# Designing an antibody Fv against a prolamin-like domain-containing protein

The target is a prolamin-like domain-containing protein from Malvaceae: MEMTCAREVFTSIFKSGAVTKKCCGELKVLGKVCHDAFVKKTLEHPIYENLSELAIAKKSTKTWNPCASVIDISPSSSA

The starting Fv, numbered sequentially along each chain, is: VH: QITLKESGPTLVKPTQTLTLTCTFSGFSDDDDSLGVSWIRQPPGKALEWLASIQFQDTKRYNPSLKSRLTVTKDTSKNQVVLTMTNMDPVDTATYYCARLEFFGEEYWGQGTLVTVSS VL: DIQMTQSPSSLSTSVGDRVTITCRASQDIRNVLAWYQQKPGKAPKLLIYDATNLDSGVASRFSGSGSGTDFTFTISSLQPEDVATYFCQQQWYYPLTFGQGTKLEIK

Predicted starting complex, target first:
Amino acid sequence: MEMTCAREVFTSIFKSGAVTKKCCGELKVLGKVCHDAFVKKTLEHPIYENLSELAIAKKSTKTWNPCASVIDISPSSSA
Amino acid sequence: QITLKESGPTLVKPTQTLTLTCTFSGFSDDDDSLGVSWIRQPPGKALEWLASIQFQDTKRYNPSLKSRLTVTKDTSKNQVVLTMTNMDPVDTATYYCARLEFFGEEYWGQGTLVTVSS
Amino acid sequence: DIQMTQSPSSLSTSVGDRVTITCRASQDIRNVLAWYQQKPGKAPKLLIYDATNLDSGVASRFSGSGSGTDFTFTISSLQPEDVATYFCQQQWYYPLTFGQGTKLEIK
């Protein structure tokens, strides 16, 4: 995943921001398991010790679900 | 339908330990992140969050009261138990248990008034 | 701890008037703020979650706006049944904290 897209995902969950369609594609390819691991690892940082894990789970789901629902790829037209 | 009800003593003497039970029903066995929170309200004052426990036994406590609070759950009885030690008259309040949800649709018990006096 | 400063502390106005109540958080809490209505002797009732979303069954005259530290709750046209105390709550940081409340009365 590109660093710019990793920042969009982080910002969507932990700060304020949206994930672009390009970065949704990269997140979908990364997969739910890796997405959840990223969120869990980030929450282990001491600066976040007082964040509500319930609120973060909600933001994580709000970031993931729209991206996972995007119908992604038109068939290649190469002949 | 989801319901919660608080039970326990309504009068407690200073220094005693308060034990309150929240009995809940109407939750499906398939519900995954069921959390129960304890919140109190002194007469005429603001609400104060005390503690939360989630289905995975994750516990959080108000740090100003953490040394006095314990929350546990017994899923076989659909109960969450709050214990608060060393009660004082300033702890007189209505105590609520509630299911606080991310997606709206919160459920609150009716509350139980606990009076702490000699 | 996140302090929630709510204003006004009380408000008396007429049926049909627009009512505005504000909450200010001492730190950025994103949009993770709820508004509650509480009538005497009753548990709080959730009206709005995530600053702007009406809970199921809540009348459309209620609305919320804001993000970060400044939040507004509005009743577009006050009805007699809206007499109550209104509280905000933030859910972004532990401990979860409530505003002191706004007591709303009708003249």

Every structure described here, and every gain, loss or lack of change in binding, is a computed estimate rather than a measurement.

## The light-chain loops and the target's 50–59 segment

Mutant 1 combines L:V32A, L:Y93N and L:Y94P (H: and L: mark the heavy and light chains; target residues have no prefix). L:V32 grazes A55 and K59, and L:Y93 rests against N50 and L51. L:Y94 lies against S52 and shares a backbone hydrogen bond with N50.

Computed binding drops sharply, and no reliable pose emerges. Proline lacks an amide hydrogen and may disrupt the backbone pairing, although the other mutations could contribute.

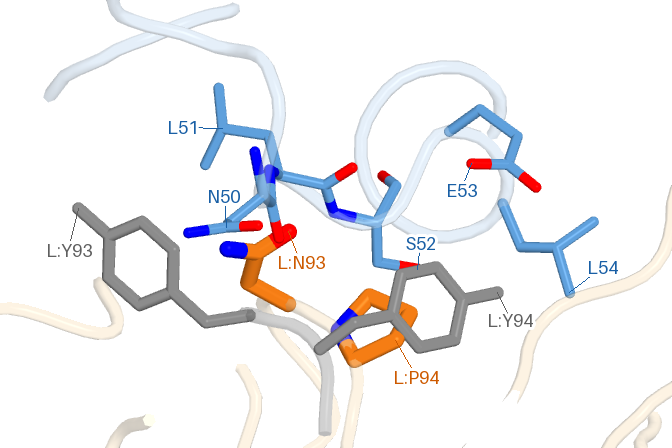
L:Y94P and L:Y93N are overlaid on the earlier pose near N50–L54, with old side chains gray, new ones orange and target residues blue. Throughout, dashed lines are the polar contacts of just the one model drawn; the text counts only contacts that most of the models share.

Mutant 2 carries H:R60K, L:W92V and L:Y93N. H:R60 forms a salt bridge with E53 and a hydrogen bond to the E49 backbone. L:W92, next to L:Y93 in CDR-L3, pairs with the S52 backbone and covers F14, L51, A55, I56 and K59.

By the score it is far inferior, so the starting design remains the baseline. The complex cannot be modelled with confidence, but valine is probably too small to replace the broad indole ring.

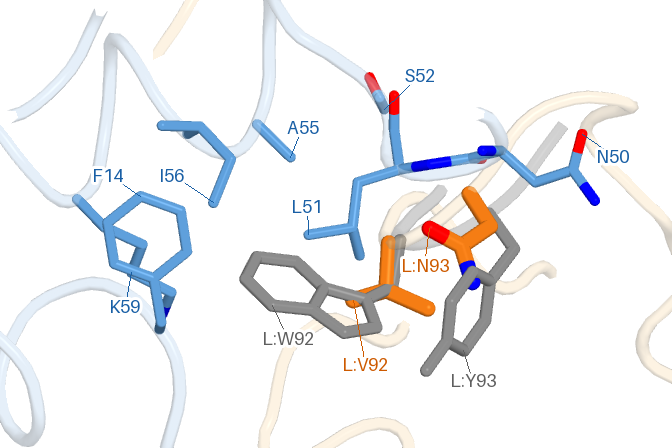
L:W92V and L:Y93N are placed on the earlier pose beside F14, N50–S52, A55, I56 and K59.

Mutant 3 introduces H:F102T, L:R30D and L:Y93W. H:F102 leans on K58, and L:Y93 on N50 and L51. L:R30, in CDR-L1, hydrogen-bonds to S16 and the backbone of I13 and K15, while sitting near the positive K59.

The modelled interaction gets much stronger, and this becomes the baseline. L:D30 forms a salt bridge with K59, and L:W93 keeps the tyrosine's contacts. H:T102 only brushes L54 and K58, while H:F103 settles against K58. Turning repulsion into attraction at K59 is a plausible cause, though it is not tested alone.

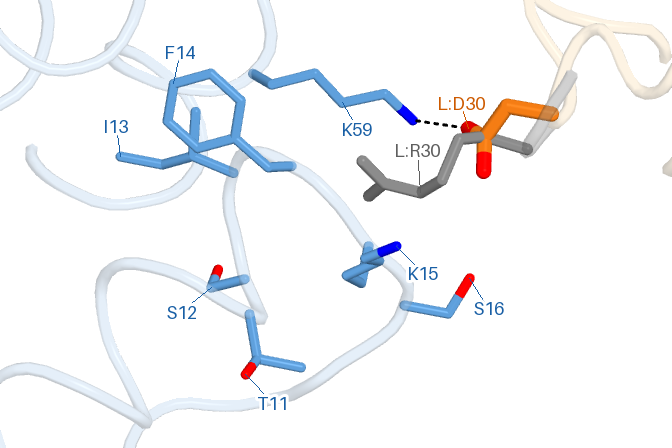
L:R30D is shown with T11–S16 and K59.

## The charged residues of the target helix and the adjoining loop

Mutant 4 has H:D31L, H:L100I and L:D50T. Neither heavy-chain residue touches the target consistently, whereas L:D50, in CDR-L2, forms salt bridges with K58 and K62.

Computed binding goes down. None of the new residues makes a lasting contact, and H:F103 loses one with T61. Removing the lysines' negative partner is the likely cost.

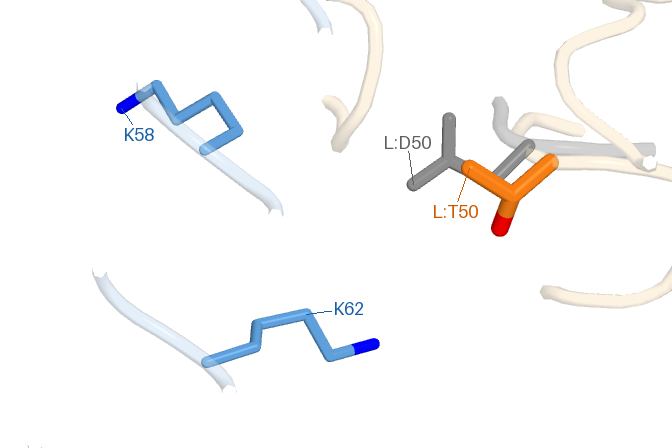
L:D50T is shown with K58 and K62.

Mutant 5 brings together H:Q54S, H:R60H and L:W93S. In CDR-H2, H:Q54 skims E53 and L54, and H:R60 holds E49 and E53. L:W93 covers N50 and L51.

The result is inferior by the score. H:S54 has no steady partner, and H:H60 and L:S93 make only glancing contacts. The shorter side chains seem to give up both a salt bridge and packing on the loop.

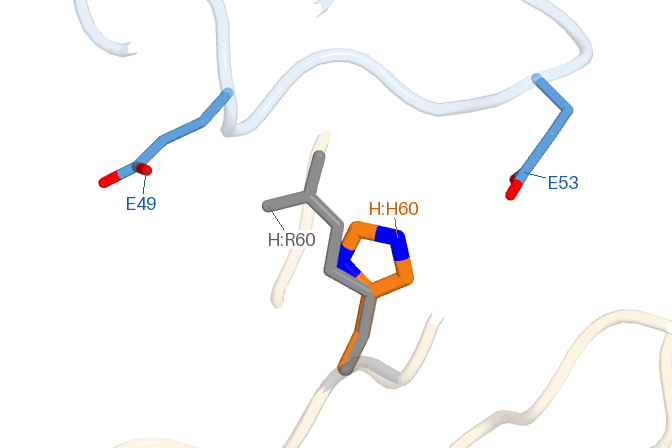
H:R60H appears near E49 and E53, with the old binder overlaid on the new pose.

Mutant 6 contains H:F103G, L:W92E and L:W93Y. H:F103 lies against K58 and T61, L:W92 spans L51, A55, I56 and K59, and L:W93 meets N50 and L51.

The modelled interaction weakens. L:Y93 preserves the loop contacts, but H:G103 hardly reaches K58, and the H:E101–K58 and L:D50–K62 salt bridges disappear. L:E92 keeps the backbone bond and gains a salt bridge to K59, yet packs only against L51. A new charge pair apparently does not make up for these losses.

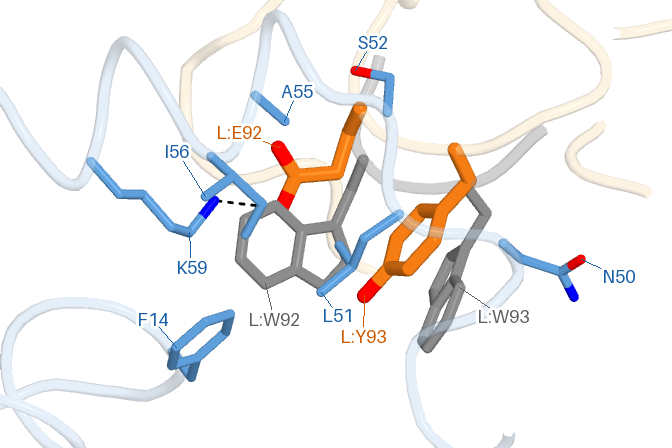
L:W92E and L:W93Y are shown with F14, N50–S52, A55, I56 and K59.

In mutant 7, H:Q54F, L:D50N and L:W93L alter, respectively, a faint contact with E53 and L54, the salt bridges to K58 and K62, and the packing against N50 and L51.

Computed binding falls steeply. With no dependable pose, the cause is uncertain, although neutralizing L:D50 is a feature shared with mutant 4.

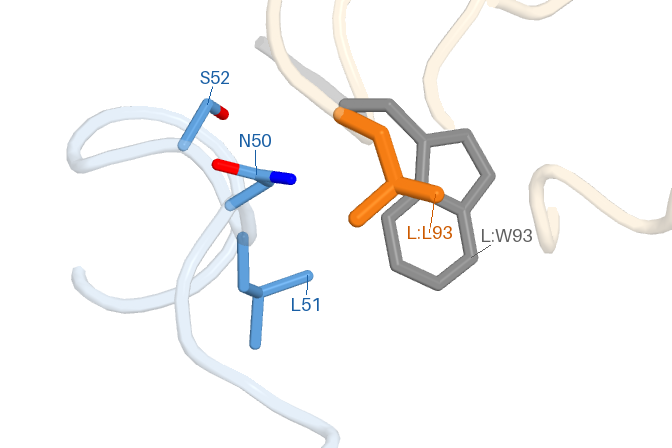
L:W93L is shown with N50, L51 and S52.

## Where CDR-H3 and CDR-L3 meet the target

Mutant 8 makes the mutations H:F103G, L:Q91L and L:L96F. H:F103 contacts K58 and T61, L:Q91 has a backbone hydrogen bond to S52, and L:L96 has no regular target partner.

This mutant is superior by the score and becomes the baseline. L:F96 now rests on S52, L:L91 grazes S52 and A55, and H:G103 leaves the interface. H:Q54 hydrogen-bonds to E53, H:T102 does so to K58, and H:L100 meets L54, though H:E101 loses its salt bridge. Removing one ring and adding another may let the helix seat more snugly.

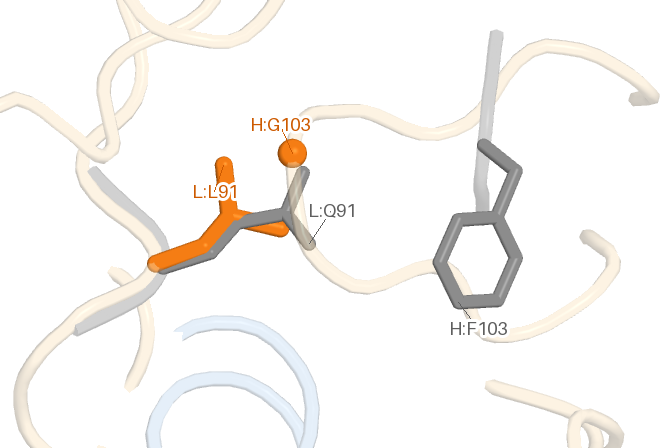
H:F103G and L:Q91L appear with the old binder overlaid on the new pose and no target residue near enough to draw.

Mutant 9 pairs two reversions, L:L91Q and L:F96L, with L:W93Y. L:L91 lightly touches S52 and A55, L:F96 rests on S52, and L:W93 covers N50 and L51.

Computed binding declines. Positions L:91 and L:93 keep their contacts, but L:L96 falls short of the target, and the H:L100–L54 contact and H:T102–K58 hydrogen bond vanish. This suggests that H:F103G does not account for the previous gain alone.

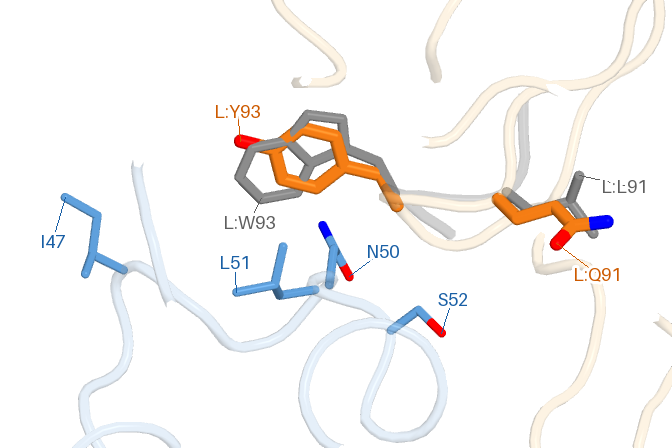
L:W93Y and L:L91Q are shown with I47 and N50–S52.

Mutant 10 carries H:T102V, L:W93Y and L:Y94L. H:T102 touches L54 and K58, and L:W93 touches N50 and L51. Besides its backbone bond to N50, L:Y94 in this baseline lies along L51–E53 and hydrogen-bonds to E53.

The modelled interaction becomes much weaker. L:Y93 keeps its contacts, while L:L94 retains only the backbone bond and packing against S52. H:V102 shifts to T61, and H:Q54 lets go of E53 and L54. A looser hold on the start of the helix probably explains the loss.

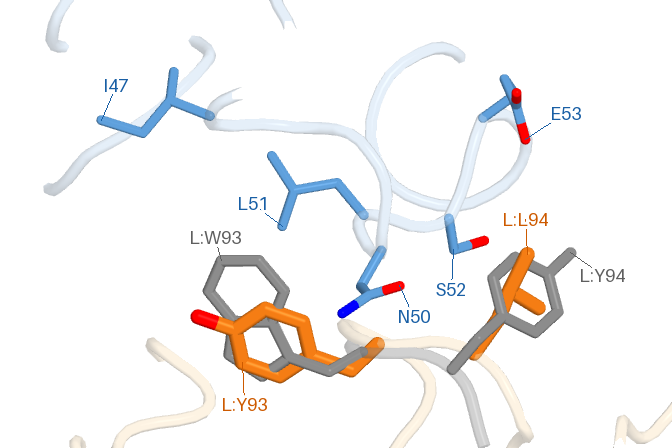
L:Y94L and L:W93Y are shown with I47 and N50–E53.

Mutant 11 combines H:T102I, L:W92E and L:W93S, replacing the threonine bonded to K58 and the two tryptophans that cover N50, L51, A55, I56 and K59.

It proves far inferior by the score. H:I102 contacts only L54, L:S93 skims the loop, and L:E92 again trades helix packing for a K59 salt bridge. Losing so much aromatic surface is the likely problem.

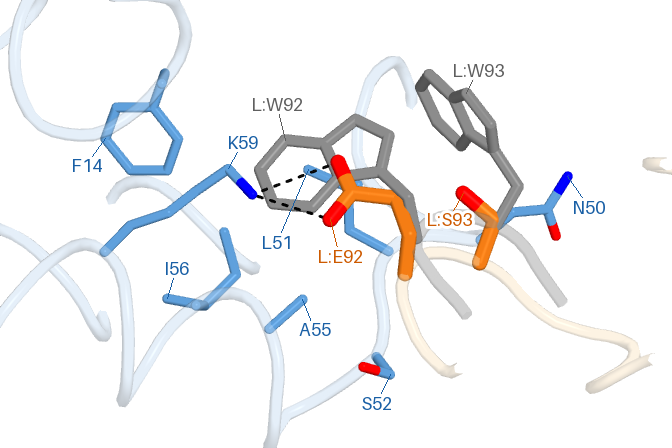
L:W92E and L:W93S are shown with F14, N50–S52, A55, I56 and K59.

## Around S52, E53 and K58

Mutant 12 has H:R60P, L:D50Y and L:F96Y. H:R60 engages E49 and E53, L:D50 pairs with K58, and L:F96 sits against S52.

Computed binding goes down. L:Y96 adds a hydrogen bond to S52, but H:P60 makes no lasting contact and L:Y50 only brushes K58. The two missing salt bridges probably outweigh the added bond.

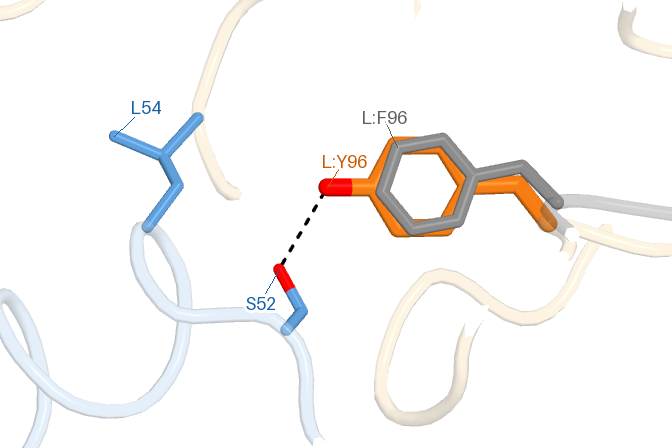
L:F96Y is shown with S52 and L54.

Mutant 13 introduces H:T102F, L:Y49E and L:W93L. H:T102 contacts L54 and K58, the framework residue L:Y49 grazes K58, and L:W93 lies on N50 and L51.

By the score it is about level with the baseline, which is retained. All three new residues keep the same partners, although H:F102 makes no hydrogen bond to K58. Preserving the packing may be enough here.

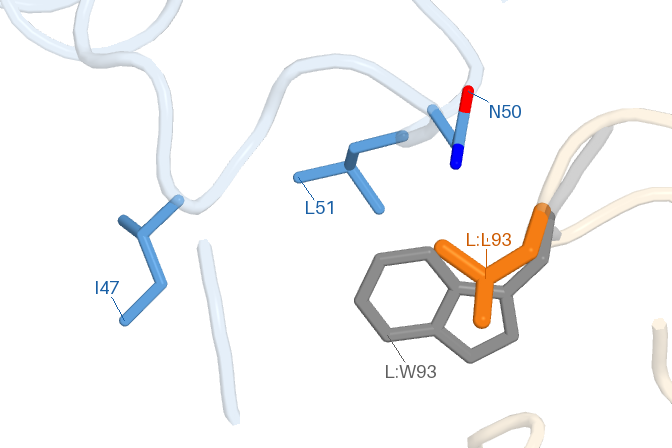
L:W93L is shown with I47, N50 and L51.

## The N50 loop and the heavy-chain contacts

Mutant 14 contains H:L100V, H:T102V and L:Y94P. Both heavy-chain residues touch L54, H:T102 also bonds to K58, and L:Y94 runs along N50–E53.

The modelled interaction weakens greatly, leaving no trustworthy pose. As in mutant 1, proline may break the backbone pairing, and the valines could add to the damage.

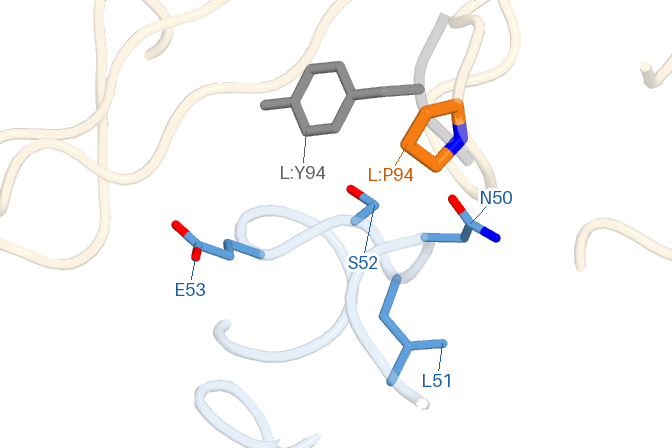
L:Y94P is shown with N50–E53.

Mutant 15 combines H:R60N, L:L91V and L:Y94P. H:R60 holds E49 and E53, L:L91 skims S52 and A55, and L:Y94 pairs with the N50 backbone.

Computed binding plunges, again without a reliable pose. Proline is the recurring suspect, but asparagine also cannot replace arginine's charge.

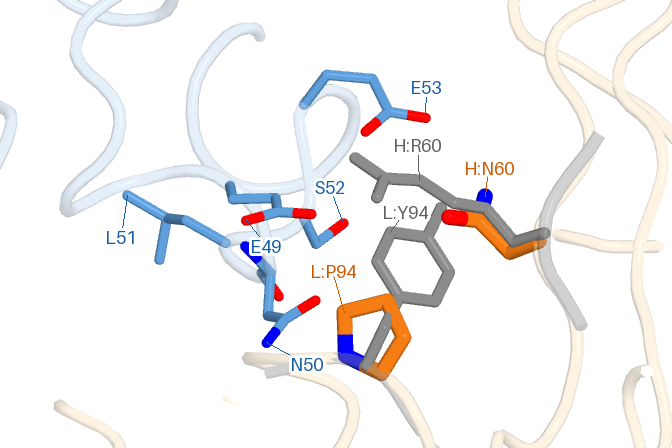
L:Y94P and H:R60N are placed on the earlier pose beside E49–E53.

Mutant 16 carries H:D57G, H:T102L and L:W93Y. H:D57 has no consistent target contact, H:T102 meets L54 and K58, and L:W93 meets N50 and L51.

Computed binding is essentially unchanged, and the baseline stands. H:G57 stays clear of the target, the other two residues preserve their packing, and H:L102 makes a backbone hydrogen bond to K58. The similar contacts probably explain the similar result.

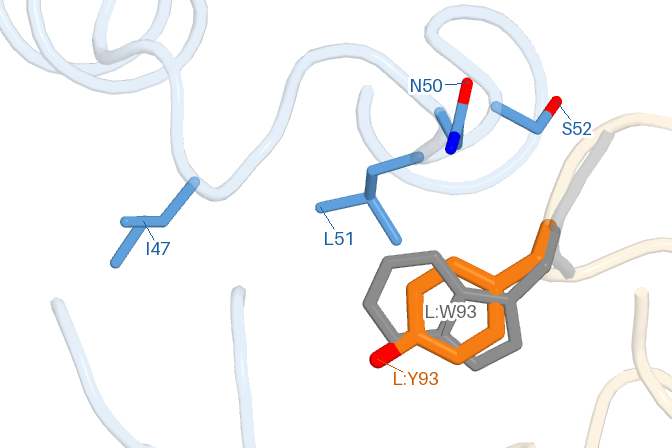
L:W93Y is shown with I47 and N50–S52.

## The interface as a whole

The best design is mutant 8, which differs from the start by H:F102T, H:F103G, L:R30D, L:Q91L, L:Y93W and L:L96F. Its predicted binding is much stronger than that of the starting Fv, and its interface is modelled with moderate confidence.

Its sequence is: VH: QITLKESGPTLVKPTQTLTLTCTFSGFSDDDDSLGVSWIRQPPGKALEWLASIQFQDTKRYNPSLKSRLTVTKDTSKNQVVLTMTNMDPVDTATYYCARLETGGEEYWGQGTLVTVSS VL: DIQMTQSPSSLSTSVGDRVTITCRASQDIDNVLAWYQQKPGKAPKLLIYDATNLDSGVASRFSGSGSGTDFTFTISSLQPEDVATYFCQQLWWYPFTFGQGTKLEIK

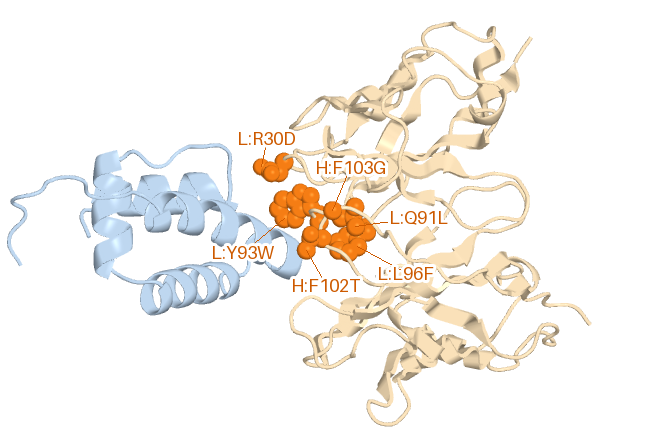
The final complex shows the target in pale blue and the binder in pale orange, with side chains that differ from the start as orange spheres.

Because every mutant changes three residues, preferences at single positions are inferences. The predictions favor an aromatic CDR-L3, with L:W92 across L51 and the helix, L:Y94 along N50–E53, and both paired with the target backbone. They also favor L:F96 against S52, in combination with L:L91 and H:G103. Around this core they favor complementary charges: acids at L:30 and L:50 for K59 and K58, and arginine at H:60 for E53.

Two positions appear more permissive: L:93 accepts tryptophan, tyrosine or leucine, and H:102 accepts threonine, phenylalanine or leucine. Serine or asparagine at L:93, and valine or isoleucine at H:102, occur only in mutants with lower computed binding. Above all, the predictions argue against putting proline at L:94, replacing L:W92 with a small or charged residue, and removing the charged partners of E53 and K58.